# Swaps in a nanobody against a DUF1805 domain-containing protein

The target is a DUF1805 domain-containing protein from unclassified Candidatus Omnitrophota.

Target sequence: MFVYRRIKVGEKELDAFRIKLASKSLIVIVGNKGYIMCGYLDMAVADKFKDVAVRVSGVDTISQVLRAKVESCSKNAHRLGIYKGQPITEVIEIIG

Starting nanobody, numbered sequentially rather than by an antibody scheme: EVQLLESGGGLVQPGGSLRLSCAASGRDLSDADLAWFRQAPGKERELVSEILSSGRTSYADSVKGRFTISRDNSKNTLYLQMNSLKPEDTAVYYCNAFAFDRDYDTEYWGQGTLVTVSS

This is the structural model for those sequences.
């Protein structure tokens, strides 16, 4: 099962993807300056590619990602003011 | 225009109960993912409880067993029953909806209702 939705959060418009895998969903929200991904995100790989990348955990739906807090983020995300524990709605204002 | 309006807040003694309501207007939210958040003074807004369009519910650990989220789609209204209230439950409570539309899926927030639990 594959879901693509255009989402609107405050004044920002983003692309959201959800793919049901074996037991969990791969979820990614992509903005203009970076992305938010579920626990499948390998942060060392994101740093190697110099991505603005944000990881959340414990999510299964797009709305749950929006309601989550940053579990970890890449070095370039940190340079933009993103930090562990930050509400995802604030991250969207930065990367959207 | 979609509006979310919270009500039911107030001053209550510890151990007391309150029922919060969030009335939605401007669209039918029966298929939306709904939630309650709260924000205490000097703290970040935190998720209290959610009820997904599937009917699945979840709760923050701090409120499990005391709070119950529910929805009445015929009234386009979200509820939070809060029992055994504690001073640490003092906060502004916000209604949140993530609604599915033809062009966009959209997040909406209410204005909040104040709950004060004082001993």
């Amino acid at each position: 099962m594959f879901v693509y939705r255009r989402i609107k959060v405050g004044e920002k418009e983003l692309d959201a993807f959800r793919i049901k895998l074996a037991s969990k969903s791969l979820i990614v929200i992509v903005g203009n300056k970076g992305y938010i991904m579920c626990g499948y995100l390998d942060m060392a790989v994101a740093d190697k590619f110099k991505d603005v990348a944000v990881r959340v955990s414990g999510v299964d739906t797009i709305s749950q990602v929006l309601r989550a807090k940053v579990e970890s983020c890449s070095k370039n995300a940190h340079r933009l003011g993103i930090y562990k524990g930050q509400p995802i709605t604030e991250v969207i204002e930065i990367i959207g | 225009e979609v509006q979310l309006l919270e009500s039911g807040g107030g001053l209550v003694q510890p151990g007391g109960s309150l029922r919060l309501s969030c009335a939605a207007s401007g669209r039918d939210l029966s298929d939306a993912d709904l939630a309650w958040f709260r924000q205490a003074p000097g703290k970040e807004r935190e998720l209290v409880s959610e009820i997904l369009s599937s009917g699945r519910t979840s709760y923050a650990d701090s409120v499990k067993g005391r709070f119950t989220i529910s929805r009445d789609n015929s009234k386009n209204t979200l509820y939070l029953q809060m029992n055994s209230l504690k001073p640490e439950d003092t906060a502004v409570y916000y209604c949140n909806a993530f609604a599915f539309d033809r062009d966009y899926d959209t997040e909406y927030w209410g204005q909040g209702t104040l709950v004060t639990v004082s001993s």

Every structure and binding outcome here is a computed prediction, not a measurement.

## D33Y

Q: Does D33Y leave the binder's affinity intact?

A: No, predicted affinity drops sharply. Asp33, in the binder's CDR1, rests against target Ser63 and hydrogen-bonds to it, with a further backbone hydrogen bond to target Arg67. With tyrosine, no reliable bound arrangement emerges. The ring is probably too large for a spot so close to the target's helix. The starting design remains the current lead.

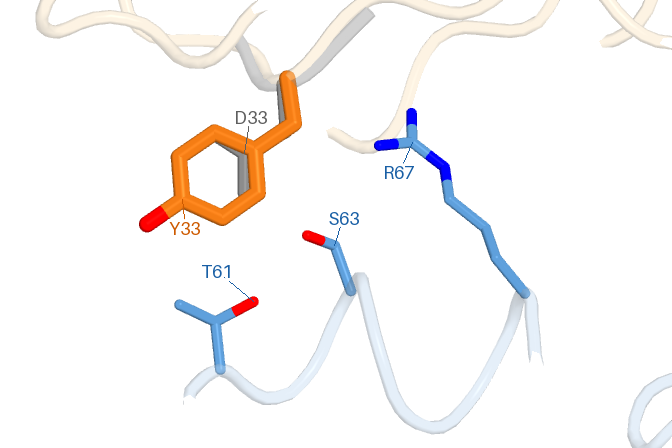
D33Y overlaid on the earlier pose, with the old side chain gray, the new one orange, and target Thr61, Ser63 and Arg67 blue. The close-ups each come from a single predicted structure, whose polar contacts are dashed; some don't hold up in repeat predictions, and the text doesn't count them.

## D33H

Q: How does binding shift, if at all, with the D33H variant?

A: It is predicted to shift far downward, and the complex cannot be modeled with confidence. Histidine can form hydrogen bonds, but like tyrosine it replaces a short acid with a ring. Both results suggest that the site beside target Ser63 prefers small size, negative charge or both. Asp33 stays.

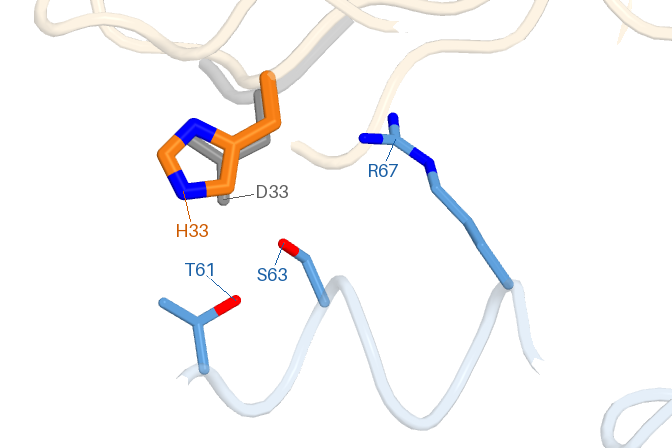
D33H beside target Thr61, Ser63 and Arg67.

## Y104K

Q: Is the Y104K variant worth synthesizing if my goal is tighter binding?

A: No, it is expected to bind much worse. Tyr104 in CDR3 lies across target Arg6, Ile7, Lys8 and Glu13, hydrogen-bonding to the last. The lysine variant finds no convincing placement and is dropped. Losing the ring's packing surface while bringing positive charge near Arg6 and Lys8 may outweigh any attraction to Glu13.

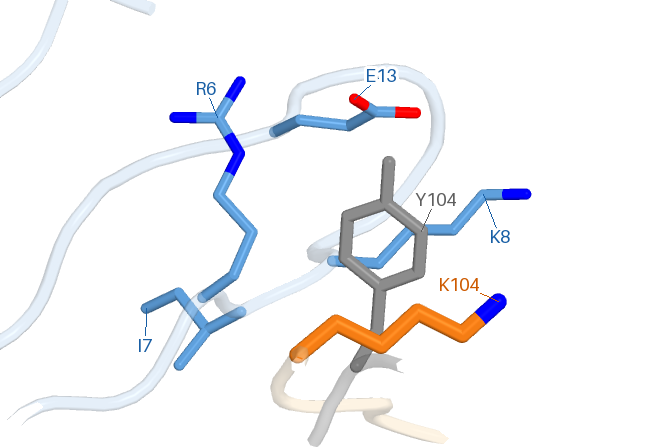
Y104K overlaid on the earlier pose, with target Arg6, Ile7, Lys8 and Glu13.

## E107Q

Q: Does E107Q damage the interface?

A: Yes, predicted binding suffers badly. Glu107 in CDR3 shares a backbone-to-backbone hydrogen bond with target Lys8. Glutamine has nearly the same shape and could in principle keep that bond, yet the variant yields no trustworthy complex. The contacts do not explain the loss, and the swap is discarded.

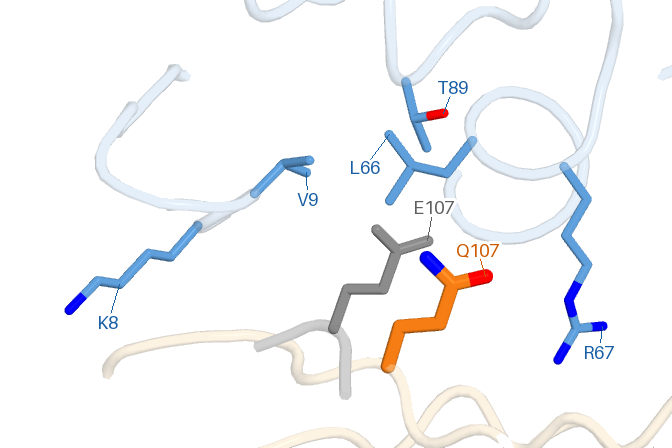
E107Q near target Lys8, Val9, Leu66, Arg67 and Thr89.

## Y104E

Q: Is Y104E a gain-of-affinity swap?

A: No, it greatly reduces predicted affinity, leaving the binder's placement uncertain. An acid might seem suited to target Arg6 and Lys8, but it also approaches target Glu13 and offers little to the nonpolar Ile7. With both charges faring poorly, lost hydrophobic packing is a plausible common cause. The starting design is still the current lead.

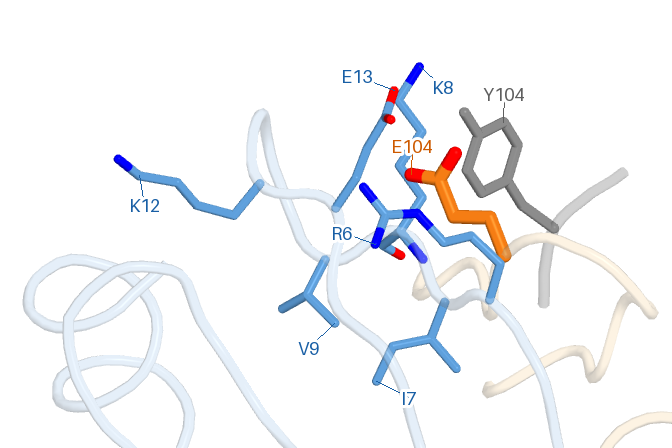
Y104E overlaid on the earlier pose, near target Arg6, Ile7, Lys8 and Glu13.

## Y104I

Q: Does Y104I leave affinity intact?

A: Predicted affinity actually increases. Ile104 touches the same target residues as tyrosine, namely Arg6, Ile7, Lys8 and Glu13, without the hydrogen bond to Glu13. Uncharged packing against these strands therefore seems to matter more than that bond.

Changes elsewhere may contribute. Binder Arg56 gains a salt bridge with target Asp60, while binder Glu44 settles against target Pro87 and comes near the like-charged Glu90. The Y104I variant becomes the current lead.

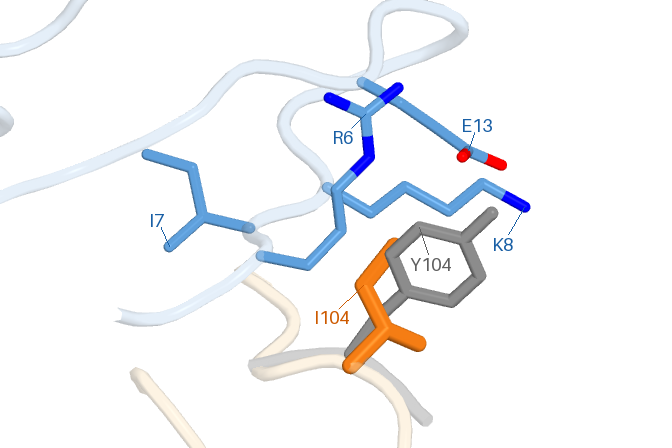
Y104I with target Arg6, Ile7, Lys8 and Glu13.

## D105E

Q: Which way, if any, does binding move with D105E?

A: It moves steeply downward in the prediction. Asp105 in CDR3 lies against target Arg5 and forms a salt bridge with it, while its backbone pairs with those of target Arg6 and Lys8. Glutamate preserves the charge but gives no dependable bound structure. Its extra methylene may prevent the salt bridge and backbone pairing from forming together. Asp105 is kept.

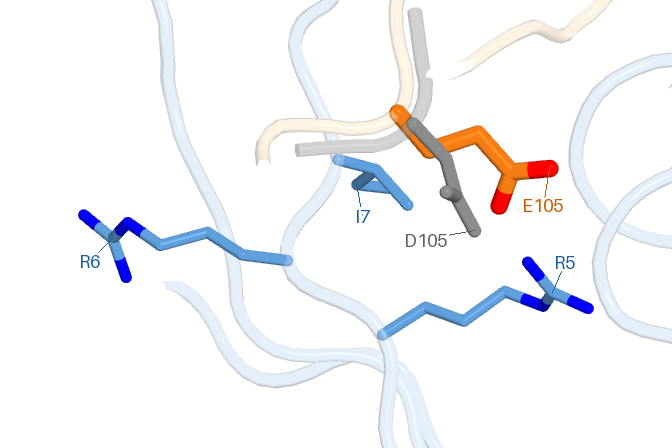
D105E beside target Arg5, Arg6 and Ile7.

## A35W

Q: Would the A35W variant be worth making for tighter binding?

A: No, its computed binding is far worse. The methyl group of Ala35 in CDR1 sits against target Arg67, which binder Phe37, Glu50 and Asn96 also surround. Tryptophan probably overfills this space, and the model cannot place the variant reliably. Ala35 stays.

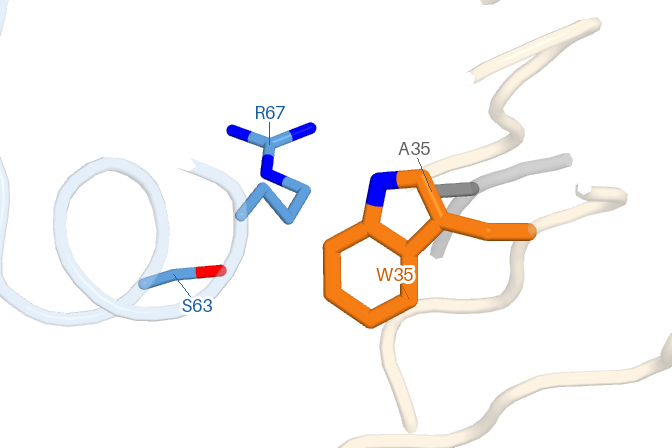
A35W next to target Ser63 and Arg67.

## F98E

Q: Can you tell me whether F98E harms the interface?

A: Yes, binding is predicted to suffer heavily. Phe98 in CDR3 contacts target Ile7, Ile62, Ser63 and Leu66, a largely hydrophobic patch spanning strand and helix. No credible complex forms with glutamate, probably because it removes the ring and puts a charge among nonpolar groups. The current lead keeps Phe98.

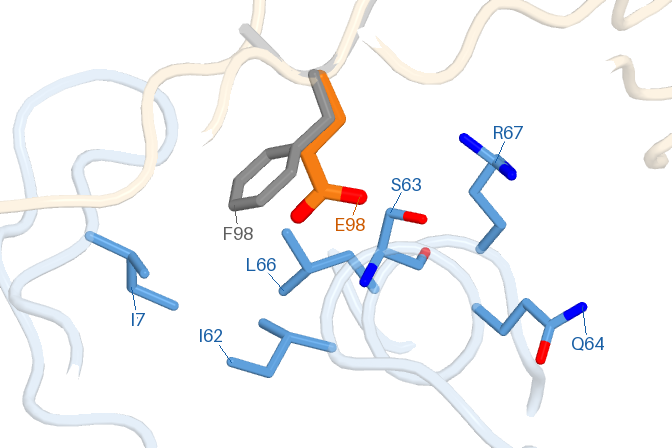
F98E overlaid on the earlier pose, near target Ile7, Ile62, Ser63 and Leu66.

## E107M

Q: Does the E107M swap bring a gain in affinity?

A: Yes, modeled affinity improves. In the current lead, Glu107 bonds to the backbone of target Lys8 and touches Val9. Methionine keeps both contacts and also reaches target Leu66, so its flexible, nonpolar chain appears to suit this hydrophobic pair. The gain comes despite losing the salt bridge between binder Arg56 and target Asp60. The current lead is now Y104I+E107M.

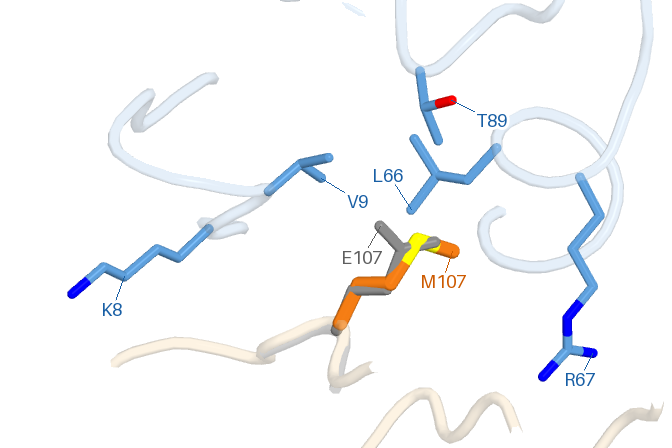
E107M among target Lys8, Val9, Leu66, Arg67 and Thr89.

## A99I

Q: Is affinity left intact by A99I?

A: It is in fact predicted to rise. Neither alanine nor isoleucine at this CDR3 position keeps a contact with the target, so the contacts do not explain the gain. A larger, branched side chain might steady the loop beside binder Phe98, though that is conjecture. A99I+Y104I+E107M becomes the current lead.

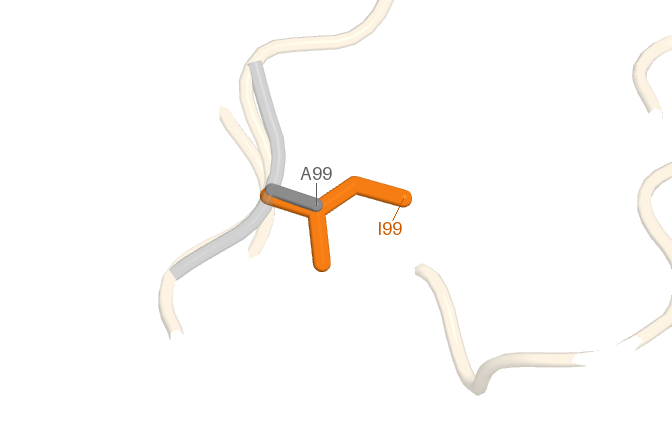
A99I, with no target residue close enough to draw.

## R56S

Q: How does binding shift, if at all, with R56S?

A: It shows essentially no predicted shift. Arg56 in CDR2 again forms a salt bridge with target Asp60 in the current lead, whereas serine makes no lasting contact. A bridge that comes and goes between designs, and can be removed without evident cost, probably contributes little. The swap is not carried forward.

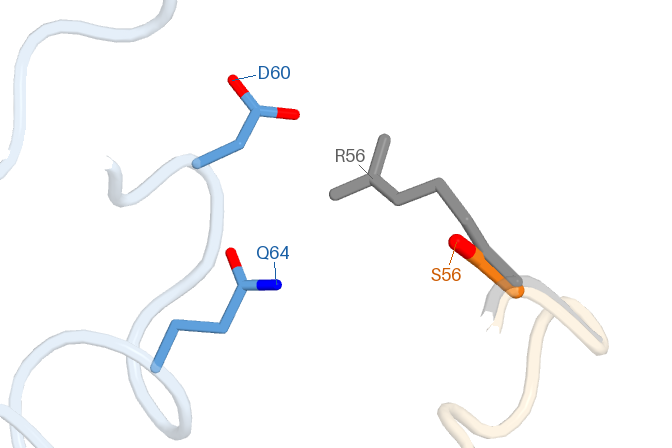
R56S near target Asp60 and Gln64.

## D28S

Q: If I want tighter binding, is the D28S variant worth synthesizing?

A: Likely yes, since it is predicted to bind better. Position 28 in CDR1 has no consistent contact with the target before or after the swap. Elsewhere, binder Glu44 loses its hydrogen bond to target Tyr83, which offers no obvious reason for an improvement. The current lead becomes D28S+A99I+Y104I+E107M.

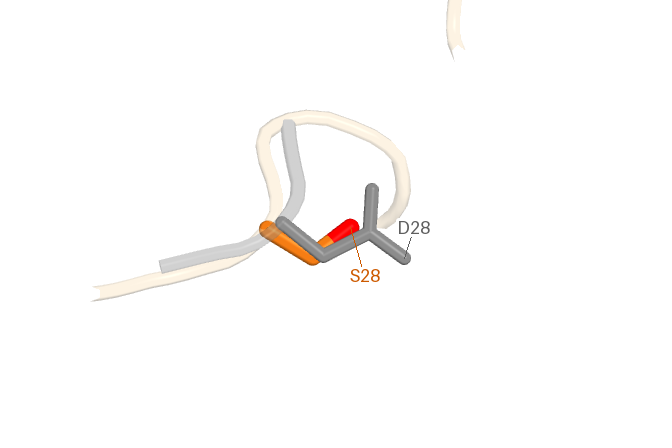
D28S, with no target residue near enough to show.

## M107Q

Q: Would M107Q damage the interface?

A: Yes, modeled binding weakens greatly. Glutamine retains the backbone bond to target Lys8 and the contact with Val9, but loses methionine's contact with Leu66. The two side chains are similar in length, which suggests that nonpolar packing against Leu66 is methionine's advantage. Glutamine has now fared poorly here in two backgrounds, and Met107 stays.

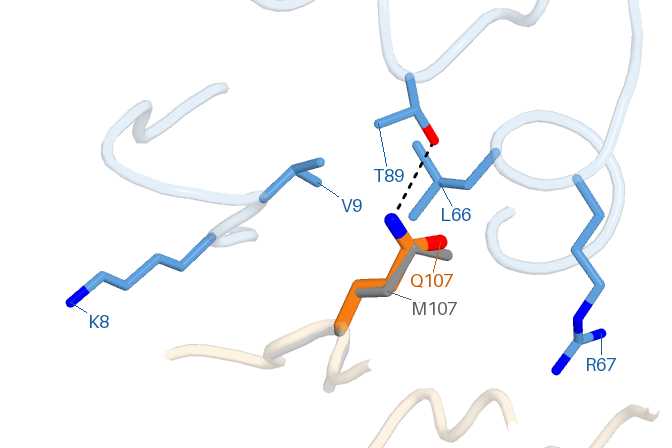
M107Q near target Lys8, Val9, Leu66, Arg67 and Thr89.

## T106Q

Q: Is T106Q a swap that raises affinity?

A: No, it reduces predicted affinity. Threonine and glutamine both touch target Lys8, but the rest of CDR3 changes. Binder Met107 loses its backbone bond to Lys8 and its contact with target Val9, and binder Phe98 parts from target Ile62. A new backbone hydrogen bond between binder Arg45 and target Lys69 apparently does not compensate. Beta-branched threonine favors extended backbones and may keep this stretch aligned with the target's strand. Thr106 is retained.

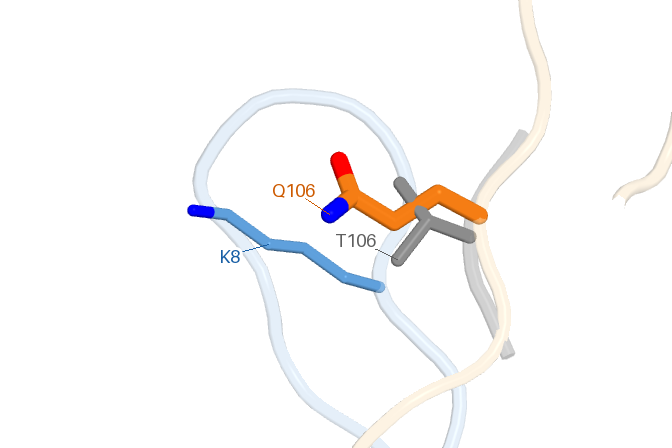
T106Q beside target Lys8.

## I104R

Q: Does I104R preserve the binder's affinity?

A: No, computed affinity drops. Arginine still lies against target Arg6 and Lys8 and adds a salt bridge with Glu13. However, it gives up isoleucine's packing with Ile7 and Glu13 and puts positive charge close to Lys8. As with lysine and glutamate, a charged residue seems a poor trade for nonpolar contact on this mixed surface. Ile104 stays.

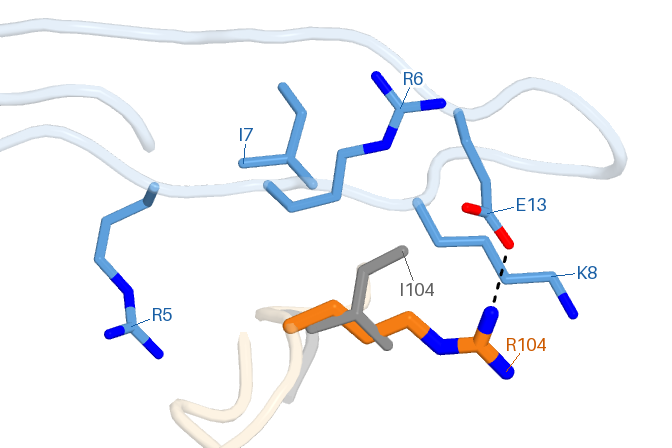
I104R with target Arg5, Arg6, Ile7, Lys8 and Glu13.

## R56T

Q: Does binding move in either direction with R56T?

A: No, it is predicted to stay about level. Arg56 only grazes target Asp60 in the current lead, and threonine holds no contact with the target. This agrees with the serine variant in suggesting that the position is peripheral. The current lead is unchanged.

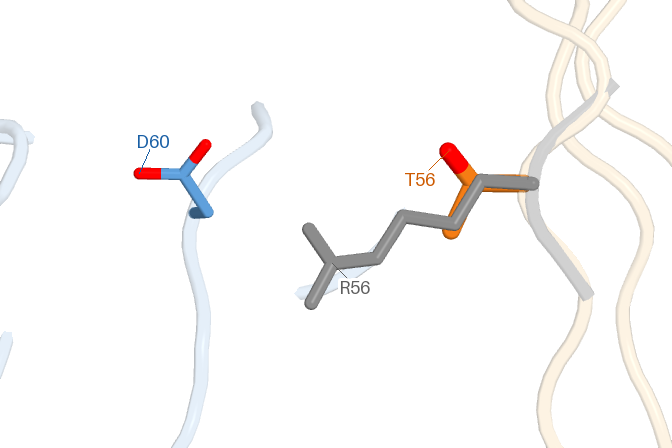
R56T near target Asp60.

## N96W

Q: Is the N96W variant worth making if tighter binding is the goal?

A: Probably not, as predicted binding looks about the same. Asn96 in CDR3 hydrogen-bonds to target Arg67, whereas tryptophan leans on both Leu66 and Arg67. Binder Leu47 and Glu50 gain packing against Arg67, and binder Met107 reaches target Thr89.

In exchange, Arg67 loses its backbone hydrogen bond with binder Asp33 and its contact with binder Ala35, while binder Phe98 leaves target Ile62. The gains and losses appear to cancel, and Asn96 is kept.

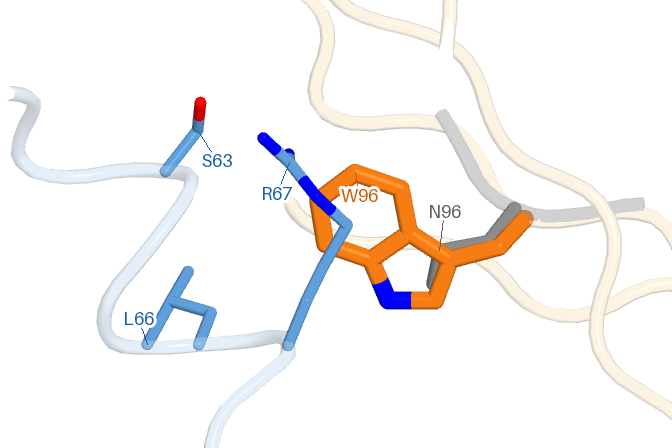
N96W beside target Ser63, Leu66 and Arg67.

## D28S+A99I+Y104I+E107M

The best design overall carries these four swaps. It has a confidently modeled interface and is predicted to bind far better than the starting nanobody.

Final sequence: EVQLLESGGGLVQPGGSLRLSCAASGRSLSDADLAWFRQAPGKERELVSEILSSGRTSYADSVKGRFTISRDNSKNTLYLQMNSLKPEDTAVYYCNAFIFDRDIDTMYWGQGTLVTVSS

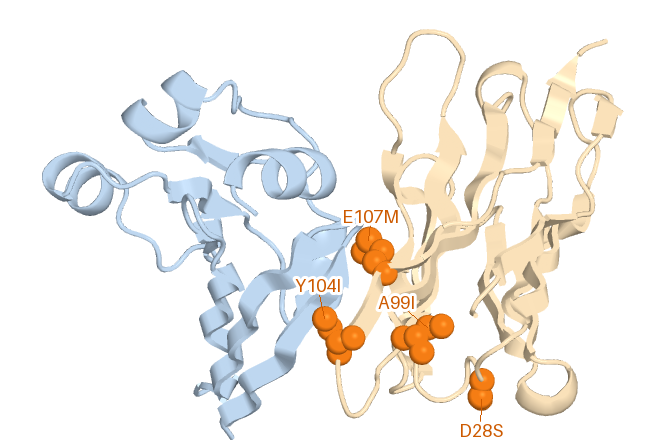
The whole final complex, with the target pale blue, the binder pale orange and the side chains of D28S+A99I+Y104I+E107M as orange spheres.

## What this target wants from a binder

The predictions favor a CDR3 that runs along the target's Arg5 to Val9 strand, making backbone hydrogen bonds through binder positions 101, 105 and 107. They prefer the short acid Asp105 opposite target Arg5, with threonine next to it at 106. Nonpolar binder side chains supply the packing: Phe98 between target Ile7 and the helix, Ile104 across Arg6 to Lys8, and Met107 against Val9 and Leu66.

At the target's helix, the favored design keeps Asp33 beside Ser63 and the small Ala35 against Arg67, which binder Phe37, Glu50 and Asn96 also engage. Binder position 96 tolerates tryptophan and position 56 accepts serine or threonine, all without predicted gain. Ser28 and Ile99 are favored for reasons the contacts do not reveal.

On the binder, the predictions argue against rings at 33 and 35, an acid at 98, either charge at 104, a longer acid at 105, and glutamine at 106 or 107.